An SH2 domain asks a binder to satisfy several kinds of chemistry at once. In the SH2 domain of human growth factor receptor-bound protein 7 (Grb7), basic side chains lie to one side of an exposed strand, while nearby loops mix acidic and hydrophobic residues. Any polar group that a binder covers needs a partner to replace the water it loses.

The target sequence was: WFHGRISREESQRLIGQQGLVDGLFLVRESQRNPQGFVLSLCHLQKVKHYLILPSEEEGRLYFSMDDGQTRFTDLLQLVEFHQLNRGILPCLLRHCC

The starting design, an 85-residue minibinder, was: SMLEALAYRFNHHSHHSSPAGRKAREFLRVAERIERFIEREDWRGFRRELRRATRLFRQVKRLDPDVAQEIHNLFFSYYMEVEPD

Nothing here was measured: the structures were computed, and every effect on binding was a call based on how a structure prediction model rated the interface. The starting binder met the target through its fourth helix and the tail that followed. Each variant was made from, and compared with, the best design up to that point, called the parent.

The first variant changed phenylalanine 76 to tyrosine, on helix 4, where the ring lay against the target's Asp66 and Asp67. Predicted affinity fell sharply. The complex could not be modelled with confidence, but the added hydroxyl may have been costly to bury beside that acidic loop.

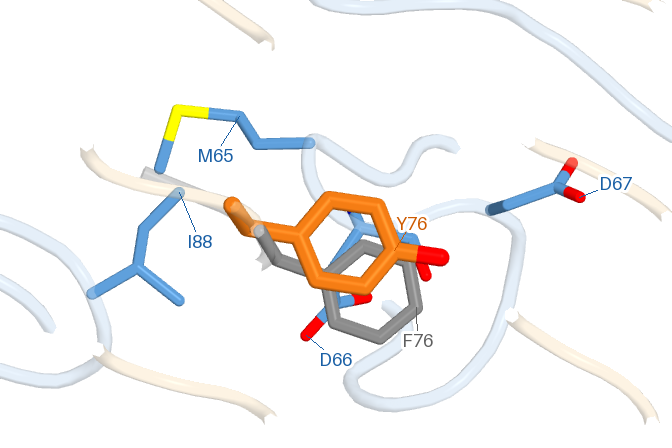
Phenylalanine 76 to tyrosine near target Met65, Asp66, Asp67 and Ile88, with the old side chain gray, the new one orange and target residues blue. The close-ups each come from a single predicted structure, whose polar contacts are dashed; only those that persist from model to model count as bonds in the text.

In the tail, glutamate 81 to leucine was paired with glutamate 83 to proline. Glu81 had formed a salt bridge with target Arg28, touched Val38 and Leu51, and bonded through its backbone to Arg8 and His49; Glu83 had formed a salt bridge with Arg8. The pair was predicted to be neutral and was not kept. In a shifted pose, Leu81 rested on target Lys48 and Tyr50, the Pro83 backbone bonded to Arg8, and binder Met80 paired with the backbone of target Leu51. These gains may have offset the lost salt bridges.

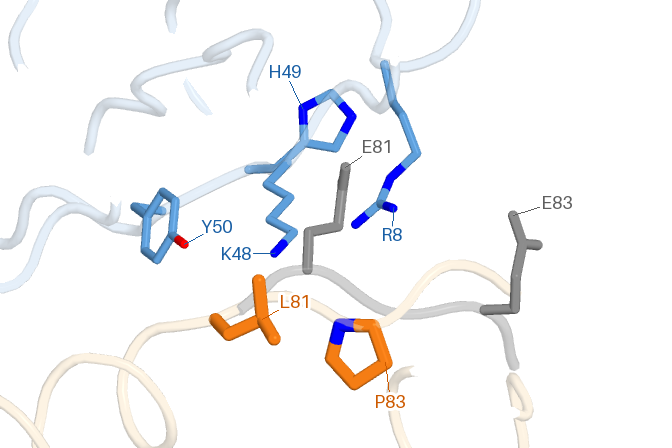
Glutamate 81 to leucine and glutamate 83 to proline, parent overlaid, with target Arg8, Lys48, His49 and Tyr50.

Serine 77 to tryptophan came with tyrosine 79 to tryptophan, both on helix 4. Ser77 had grazed target Tyr50 and Ile88, while Tyr79 had shared a backbone hydrogen bond with Leu51. This variant ranked far lower and had no reliable placement. Two bulky indoles may have kept the helix from approaching the strand.

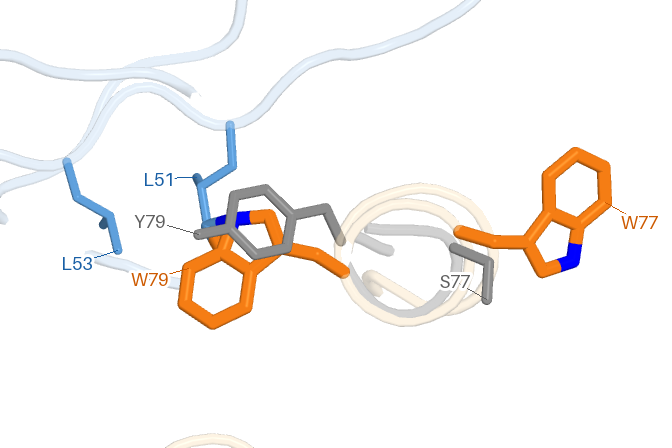
Serine 77 to tryptophan and tyrosine 79 to tryptophan, parent overlaid, with target Leu51 and Leu53.

Alanine 24 to valine, at a helix 2 position without steady target contact, accompanied glutamate 81 to isoleucine, at the residue linking target Arg28 and His49. Computed binding went down steeply, leaving the pose uncertain. Since leucine had been tolerated at 81, isoleucine's branching next to the backbone was a possible cause, as was Val24.

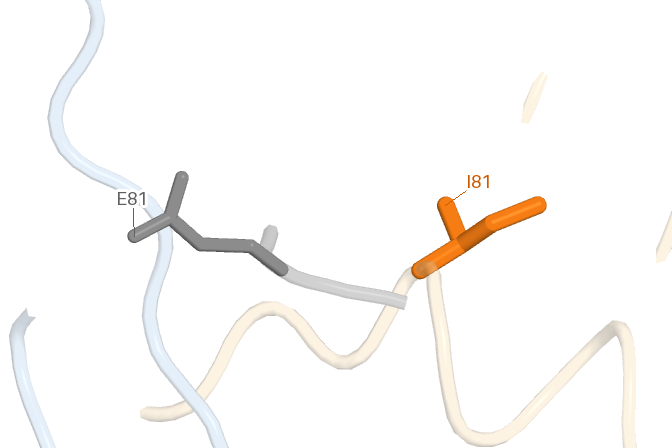
Glutamate 81 to isoleucine, with the parent laid onto the variant's pose.

The next variant changed asparagine 73 to phenylalanine and tyrosine 79 to leucine. On helix 4, Asn73 had hydrogen-bonded to the backbone of target Gly87 and touched Ile88, and Tyr79 had paired with Leu51. The changes were predicted to be strongly deleterious, and no dependable complex emerged. A phenyl ring cannot supply the amide's hydrogen bond, which may have contributed, but neither change was tested alone.

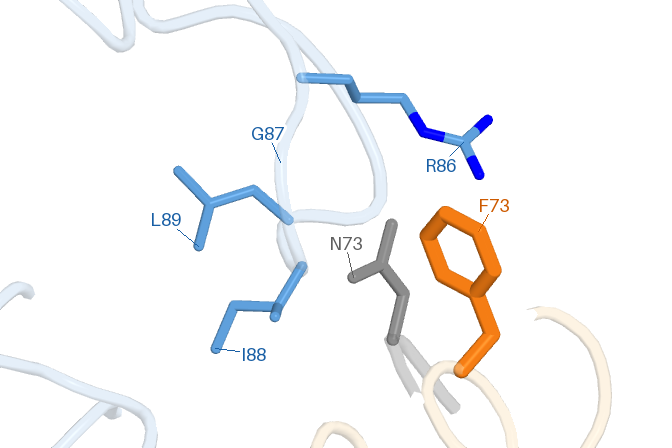
Asparagine 73 to phenylalanine beside target Arg86, Gly87, Ile88 and Leu89.

Methionine 2 to glutamate altered a helix 1 residue that brushed target Arg86 and Ile88, while glutamate 81 to threonine replaced the partner of target Arg28. Predicted affinity dropped far below the parent's, with no trustworthy pose. Threonine branches as isoleucine does, hinting that this shape suited position 81 poorly, although a second change again clouded the comparison.

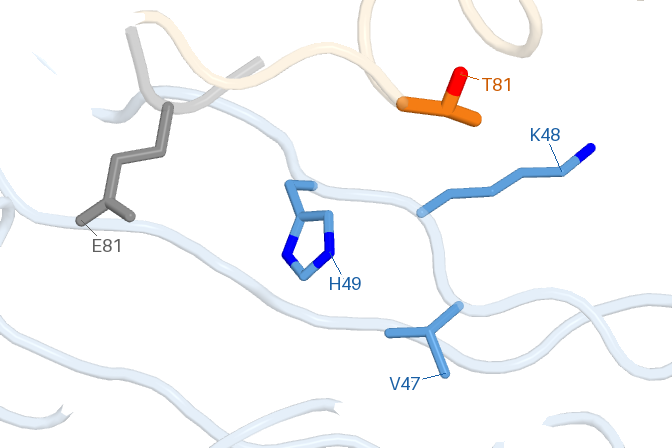
Glutamate 81 to threonine, parent overlaid, with target Val47, Lys48 and His49.

Serine 77 to leucine was tried alone, at the helix's light contact with target Tyr50 and Ile88. It was predicted to impair binding severely. No convincing arrangement was found, but the result suggested that the helix sat best with a small side chain here, despite the hydrophobic neighbours.

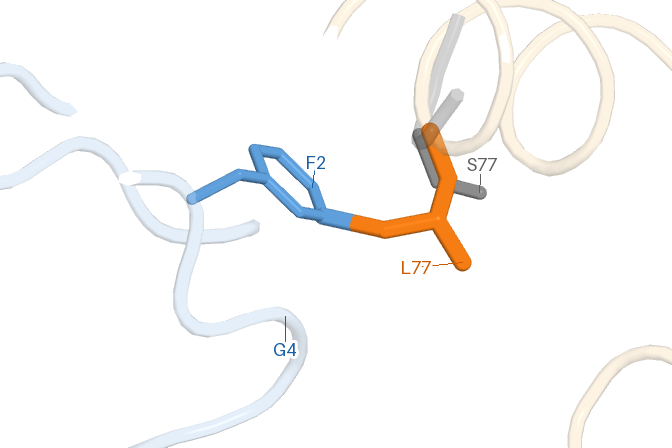
Serine 77 to leucine, parent overlaid, with target Phe2 and Gly4.

Glutamate 83 to aspartate shortened the tail side chain that paired with target Arg8. The variant ranked much lower and could not be placed reliably. Shorter reach alone was a weak explanation, since the proline variant had given up that salt bridge without penalty, so the cause remained unclear.

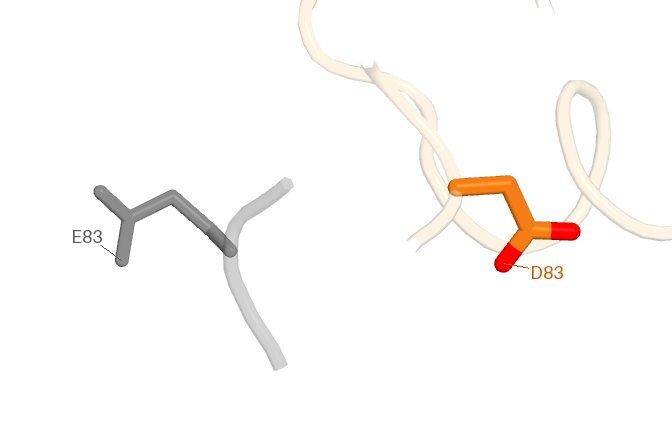
Glutamate 83 to aspartate, with the parent laid onto the variant's pose.

Glutamate 81 to glutamine and glutamate 83 to glutamine removed the charges facing target Arg28 and Arg8. Computed binding went up, and this variant became the parent. Gln81 only skimmed target His49 and Tyr50, as Gln83 did Arg8 and Arg32. Binder Met80, however, gained a backbone hydrogen bond with target Leu51 and packed against Leu51 and Leu53. This fit along the strand may have been worth more than the salt bridges, which must repay the cost of stripping water from charges.

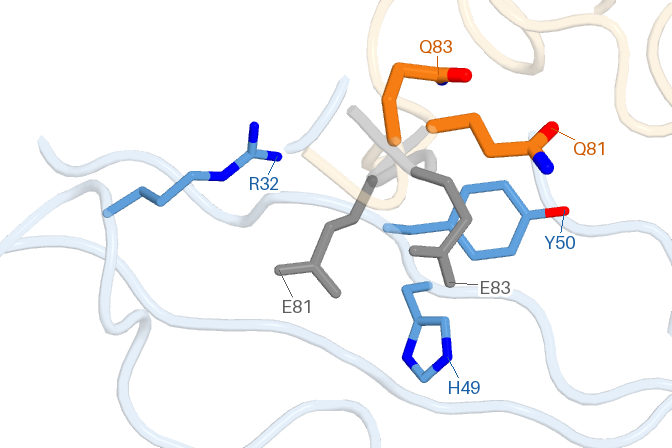
Glutamate 81 to glutamine and glutamate 83 to glutamine, parent overlaid, with target Arg32, His49 and Tyr50.

Phenylalanine 75 to tyrosine was then combined with glutamine 83 to proline. Phe75, on helix 4, had no consistent target contact, and Gln83 lay loosely by target Arg8 and Arg32. Predicted affinity rose greatly, and both changes were carried forward. The Pro83 backbone bonded to target Arg32, and binder Met80 reached target Ile88, while Tyr75 stayed off the interface. Proline may have stiffened the tail and tyrosine may have acted indirectly, but this comparison could not divide the credit.

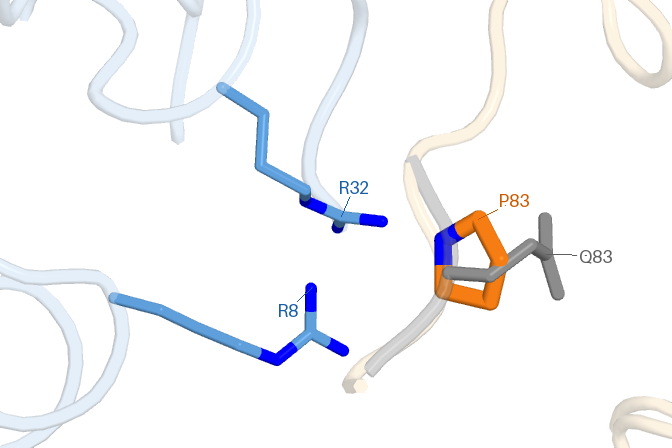
Glutamine 83 to proline beside target Arg8 and Arg32.

Isoleucine 38 to glutamate came with histidine 72 to phenylalanine. Ile38, on helix 2, made no lasting target contact, whereas His72, on helix 4, packed against and hydrogen-bonded to target Asp66 and Gln69. The pair was predicted to be highly deleterious, and the pose was unresolved. Either the lost hydrogen bonds or a new charge disturbing the binder's fold could have been responsible.

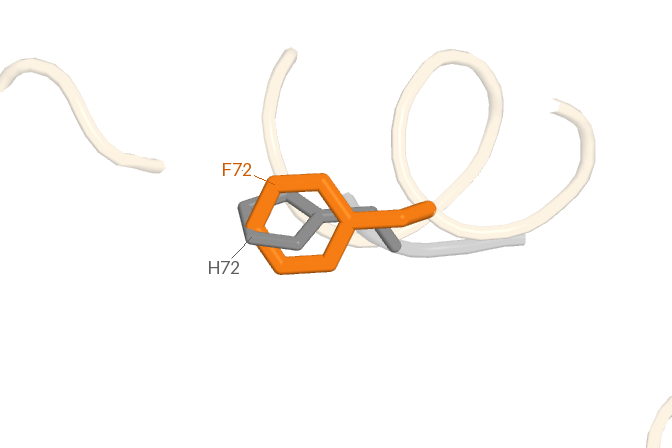
Histidine 72 to phenylalanine, with the parent laid onto the variant's pose.

Serine 77 to isoleucine and proline 84 to glutamine replaced residues that now rested on target Ile88 and Arg8, respectively. Computed binding fell a long way, with no credible complex to inspect. The result echoed leucine at 77, although a more flexible tail might also have contributed.

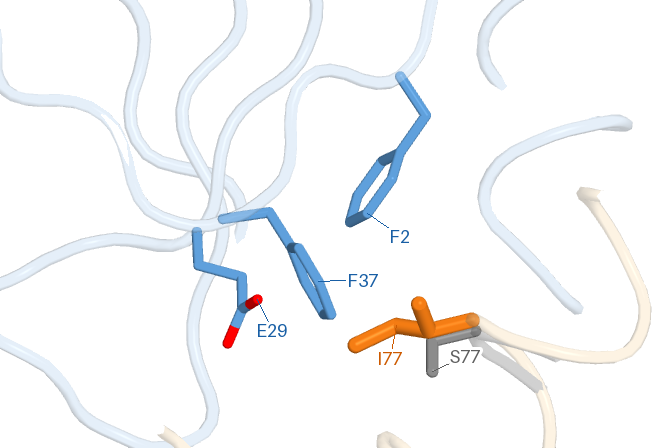
Serine 77 to isoleucine, parent overlaid, with target Phe2, Glu29 and Phe37.

Glutamine 81 to leucine altered a single tail residue lying against target Tyr50. The variant ranked slightly higher and became the parent. Leu81 kept that contact and added target Lys48, probably because a nonpolar side chain suited both the aromatic ring and the lysine's hydrocarbon stem.

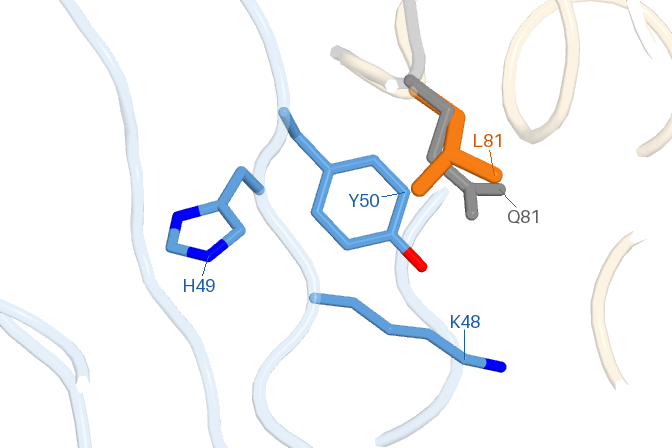
Glutamine 81 to leucine beside target Lys48, His49 and Tyr50.

Methionine 2 to threonine was joined by glutamine 69 to histidine. Met2 had lightly touched target Arg86, Gly87 and Ile88, and the binder's Gln69, on helix 4, had hydrogen-bonded to the target's Gln69. Predicted affinity fell. His69 preserved that bond and Thr2 gained one to target Arg86, but binder Asn73 lost its hold on Gly87, and binder His72 switched from the side chain of Asp66 to its backbone. Disturbing these helix contacts plausibly outweighed the gain.

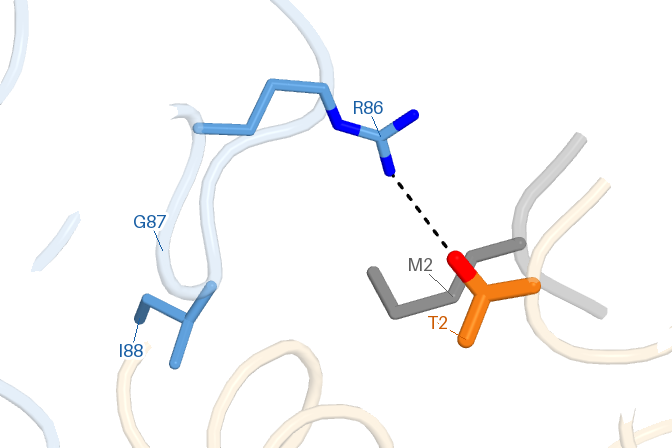
Methionine 2 to threonine beside target Arg86, Gly87 and Ile88.

Another variant changed serine 77 to methionine and methionine 80 to phenylalanine. Both old residues touched target Ile88, and Met80, at the end of helix 4, also met Met65 and paired with Leu51. Together the changes were predicted to impair binding. Yet Met77 lay against target Tyr50, Ile88 and Pro90, while Phe80 kept the backbone bond and touched Leu51, Leu53, Met65, Asp66 and Asp67. The broader packing did not explain the decline, though covering aspartates with a nonpolar ring may have carried a cost.

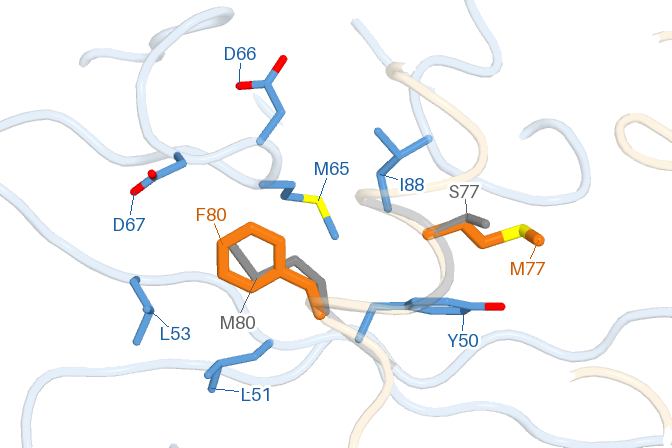
Serine 77 to methionine and methionine 80 to phenylalanine among target Tyr50, Leu51, Leu53, Met65, Asp66, Asp67 and Ile88.

Histidine 72 to tyrosine and methionine 80 to isoleucine altered, respectively, the contact with target Asp66 and Gln69 and that with Leu51, Met65 and Ile88. The variant ranked far below the parent and lacked a well-defined pose. Tyrosine may have been too long to reproduce histidine's bonds, or isoleucine may have fitted poorly where flexible methionine had lain.

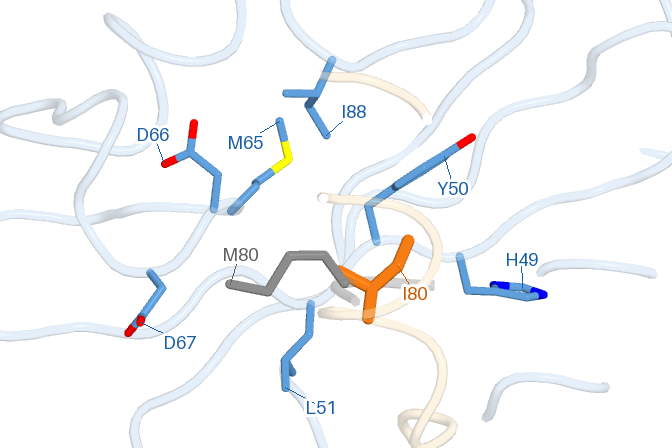
Methionine 80 to isoleucine with target His49, Tyr50, Leu51, Met65, Asp66, Asp67 and Ile88.

Histidine 72 to phenylalanine was also made on its own, opposite target Asp66 and Gln69. Computed binding dropped heavily, and the placement was again unreliable. This change therefore sufficed without Glu38. Since phenylalanine retained an aromatic ring, the likely loss was histidine's hydrogen-bonding nitrogens.

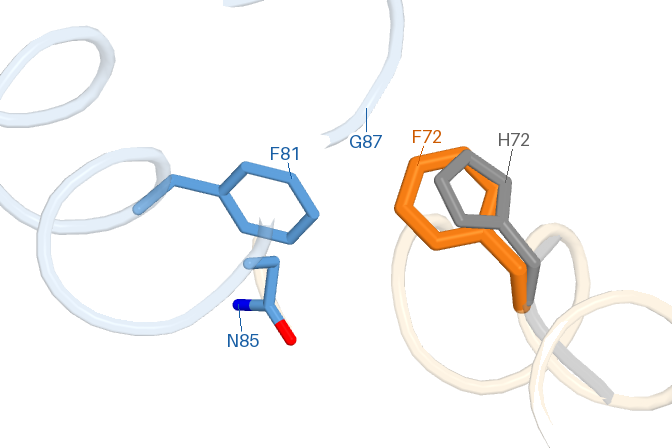
Histidine 72 to phenylalanine, parent overlaid, with target Phe81, Asn85 and Gly87.

Proline 83 to glutamine and proline 84 to aspartate came together in the tail. In this parent, Pro83 only grazed target Arg8 and Arg32, and Pro84 leaned on Arg8. Predicted affinity was essentially unchanged, so the parent stayed. Asp84 formed a salt bridge with target Arg32, and the Gln83 backbone bonded to Arg8. Binder Asp85 also bonded to target Arg28 and Ser30, and binder Glu41 paired with target Lys46. These gains may have been cancelled by added flexibility and by the loss of binder His72's bond to Asp66 and binder Val82's packing on Tyr50.

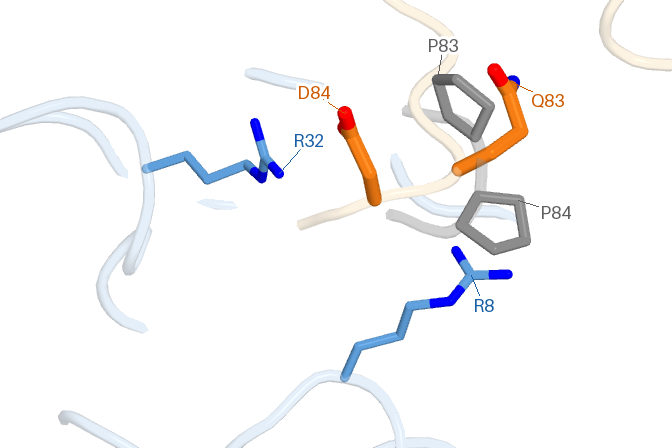
Proline 83 to glutamine and proline 84 to aspartate beside target Arg8 and Arg32.

Valine 82 to tryptophan was paired with aspartate 85 to tyrosine. Val82 had nestled against target His49, Tyr50 and Leu51, with backbone bonds to Arg8 and His49, while Asp85 had scarcely reached Arg32. The pair was predicted to be severely deleterious and gave no secure pose. An indole may have pushed the tail off the strand, although Tyr85 could not be excluded.

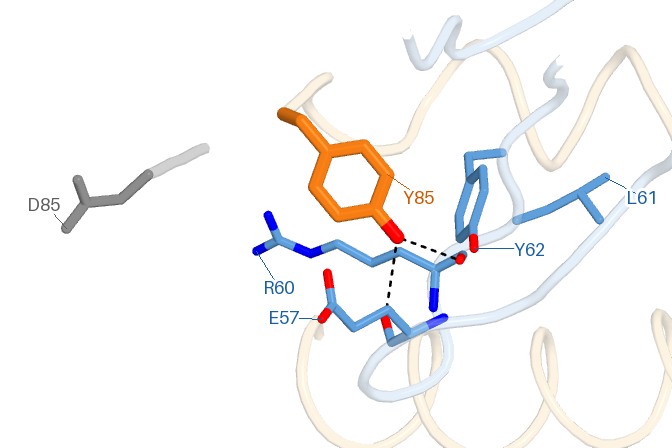
Aspartate 85 to tyrosine, parent overlaid, with target Glu57, Arg60, Leu61 and Tyr62.

The best design overall came from the glutamine 81 to leucine variant, and its sequence was: SMLEALAYRFNHHSHHSSPAGRKAREFLRVAERIERFIEREDWRGFRRELRRATRLFRQVKRLDPDVAQEIHNLYFSYYMLVPPD

It ranked far above the start, with a confidently modelled interface and three net changes: phenylalanine 75 to tyrosine, glutamate 81 to leucine and glutamate 83 to proline. The latter two had been predicted to be neutral by themselves, which pointed to a role for Tyr75 in this combination that its contacts did not explain. The backbone pairing had also slipped by one residue, so that target Leu51 and His49 bonded to binder Met80 and Val82 instead of positions 79 and 81.

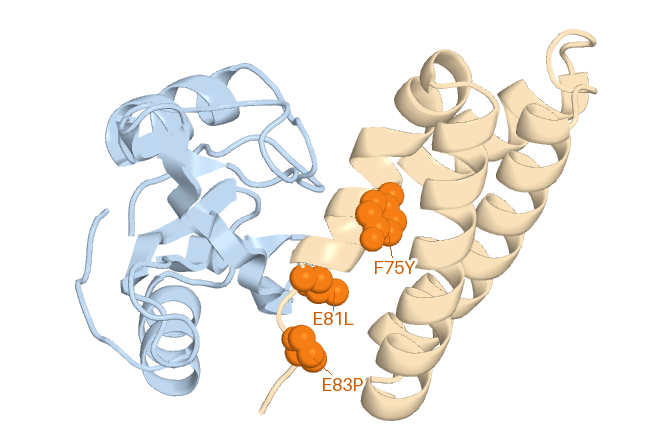
The whole final complex, with the target pale blue, the binder pale orange and side chains that differ from the start as orange spheres.

Taken together, the predictions favored a helix against the target's loops, followed by a tail paired with its strand. On the helix, they favored hydrogen-bonding side chains at binder Gln69, His72 and Asn73, facing target Gln69, Asp66 and Gly87, with the clearest evidence for histidine. They also favored phenylalanine at 76, a small serine at 77, flexible methionine at 80 and, away from the interface, tyrosine at 75. In the tail, the preferred arrangement put Leu81 on target Lys48 and Tyr50 and compact Val82 along the strand, with no need for salt bridges to the target's arginines. The predictions argued directly against phenylalanine at 72, tyrosine at 76, leucine at 77 and aspartate at 83. Less certainly, because the changes came in pairs, they argued against other large residues at 77, isoleucine or threonine at 81, and bulky rings at 73, 80 and 82.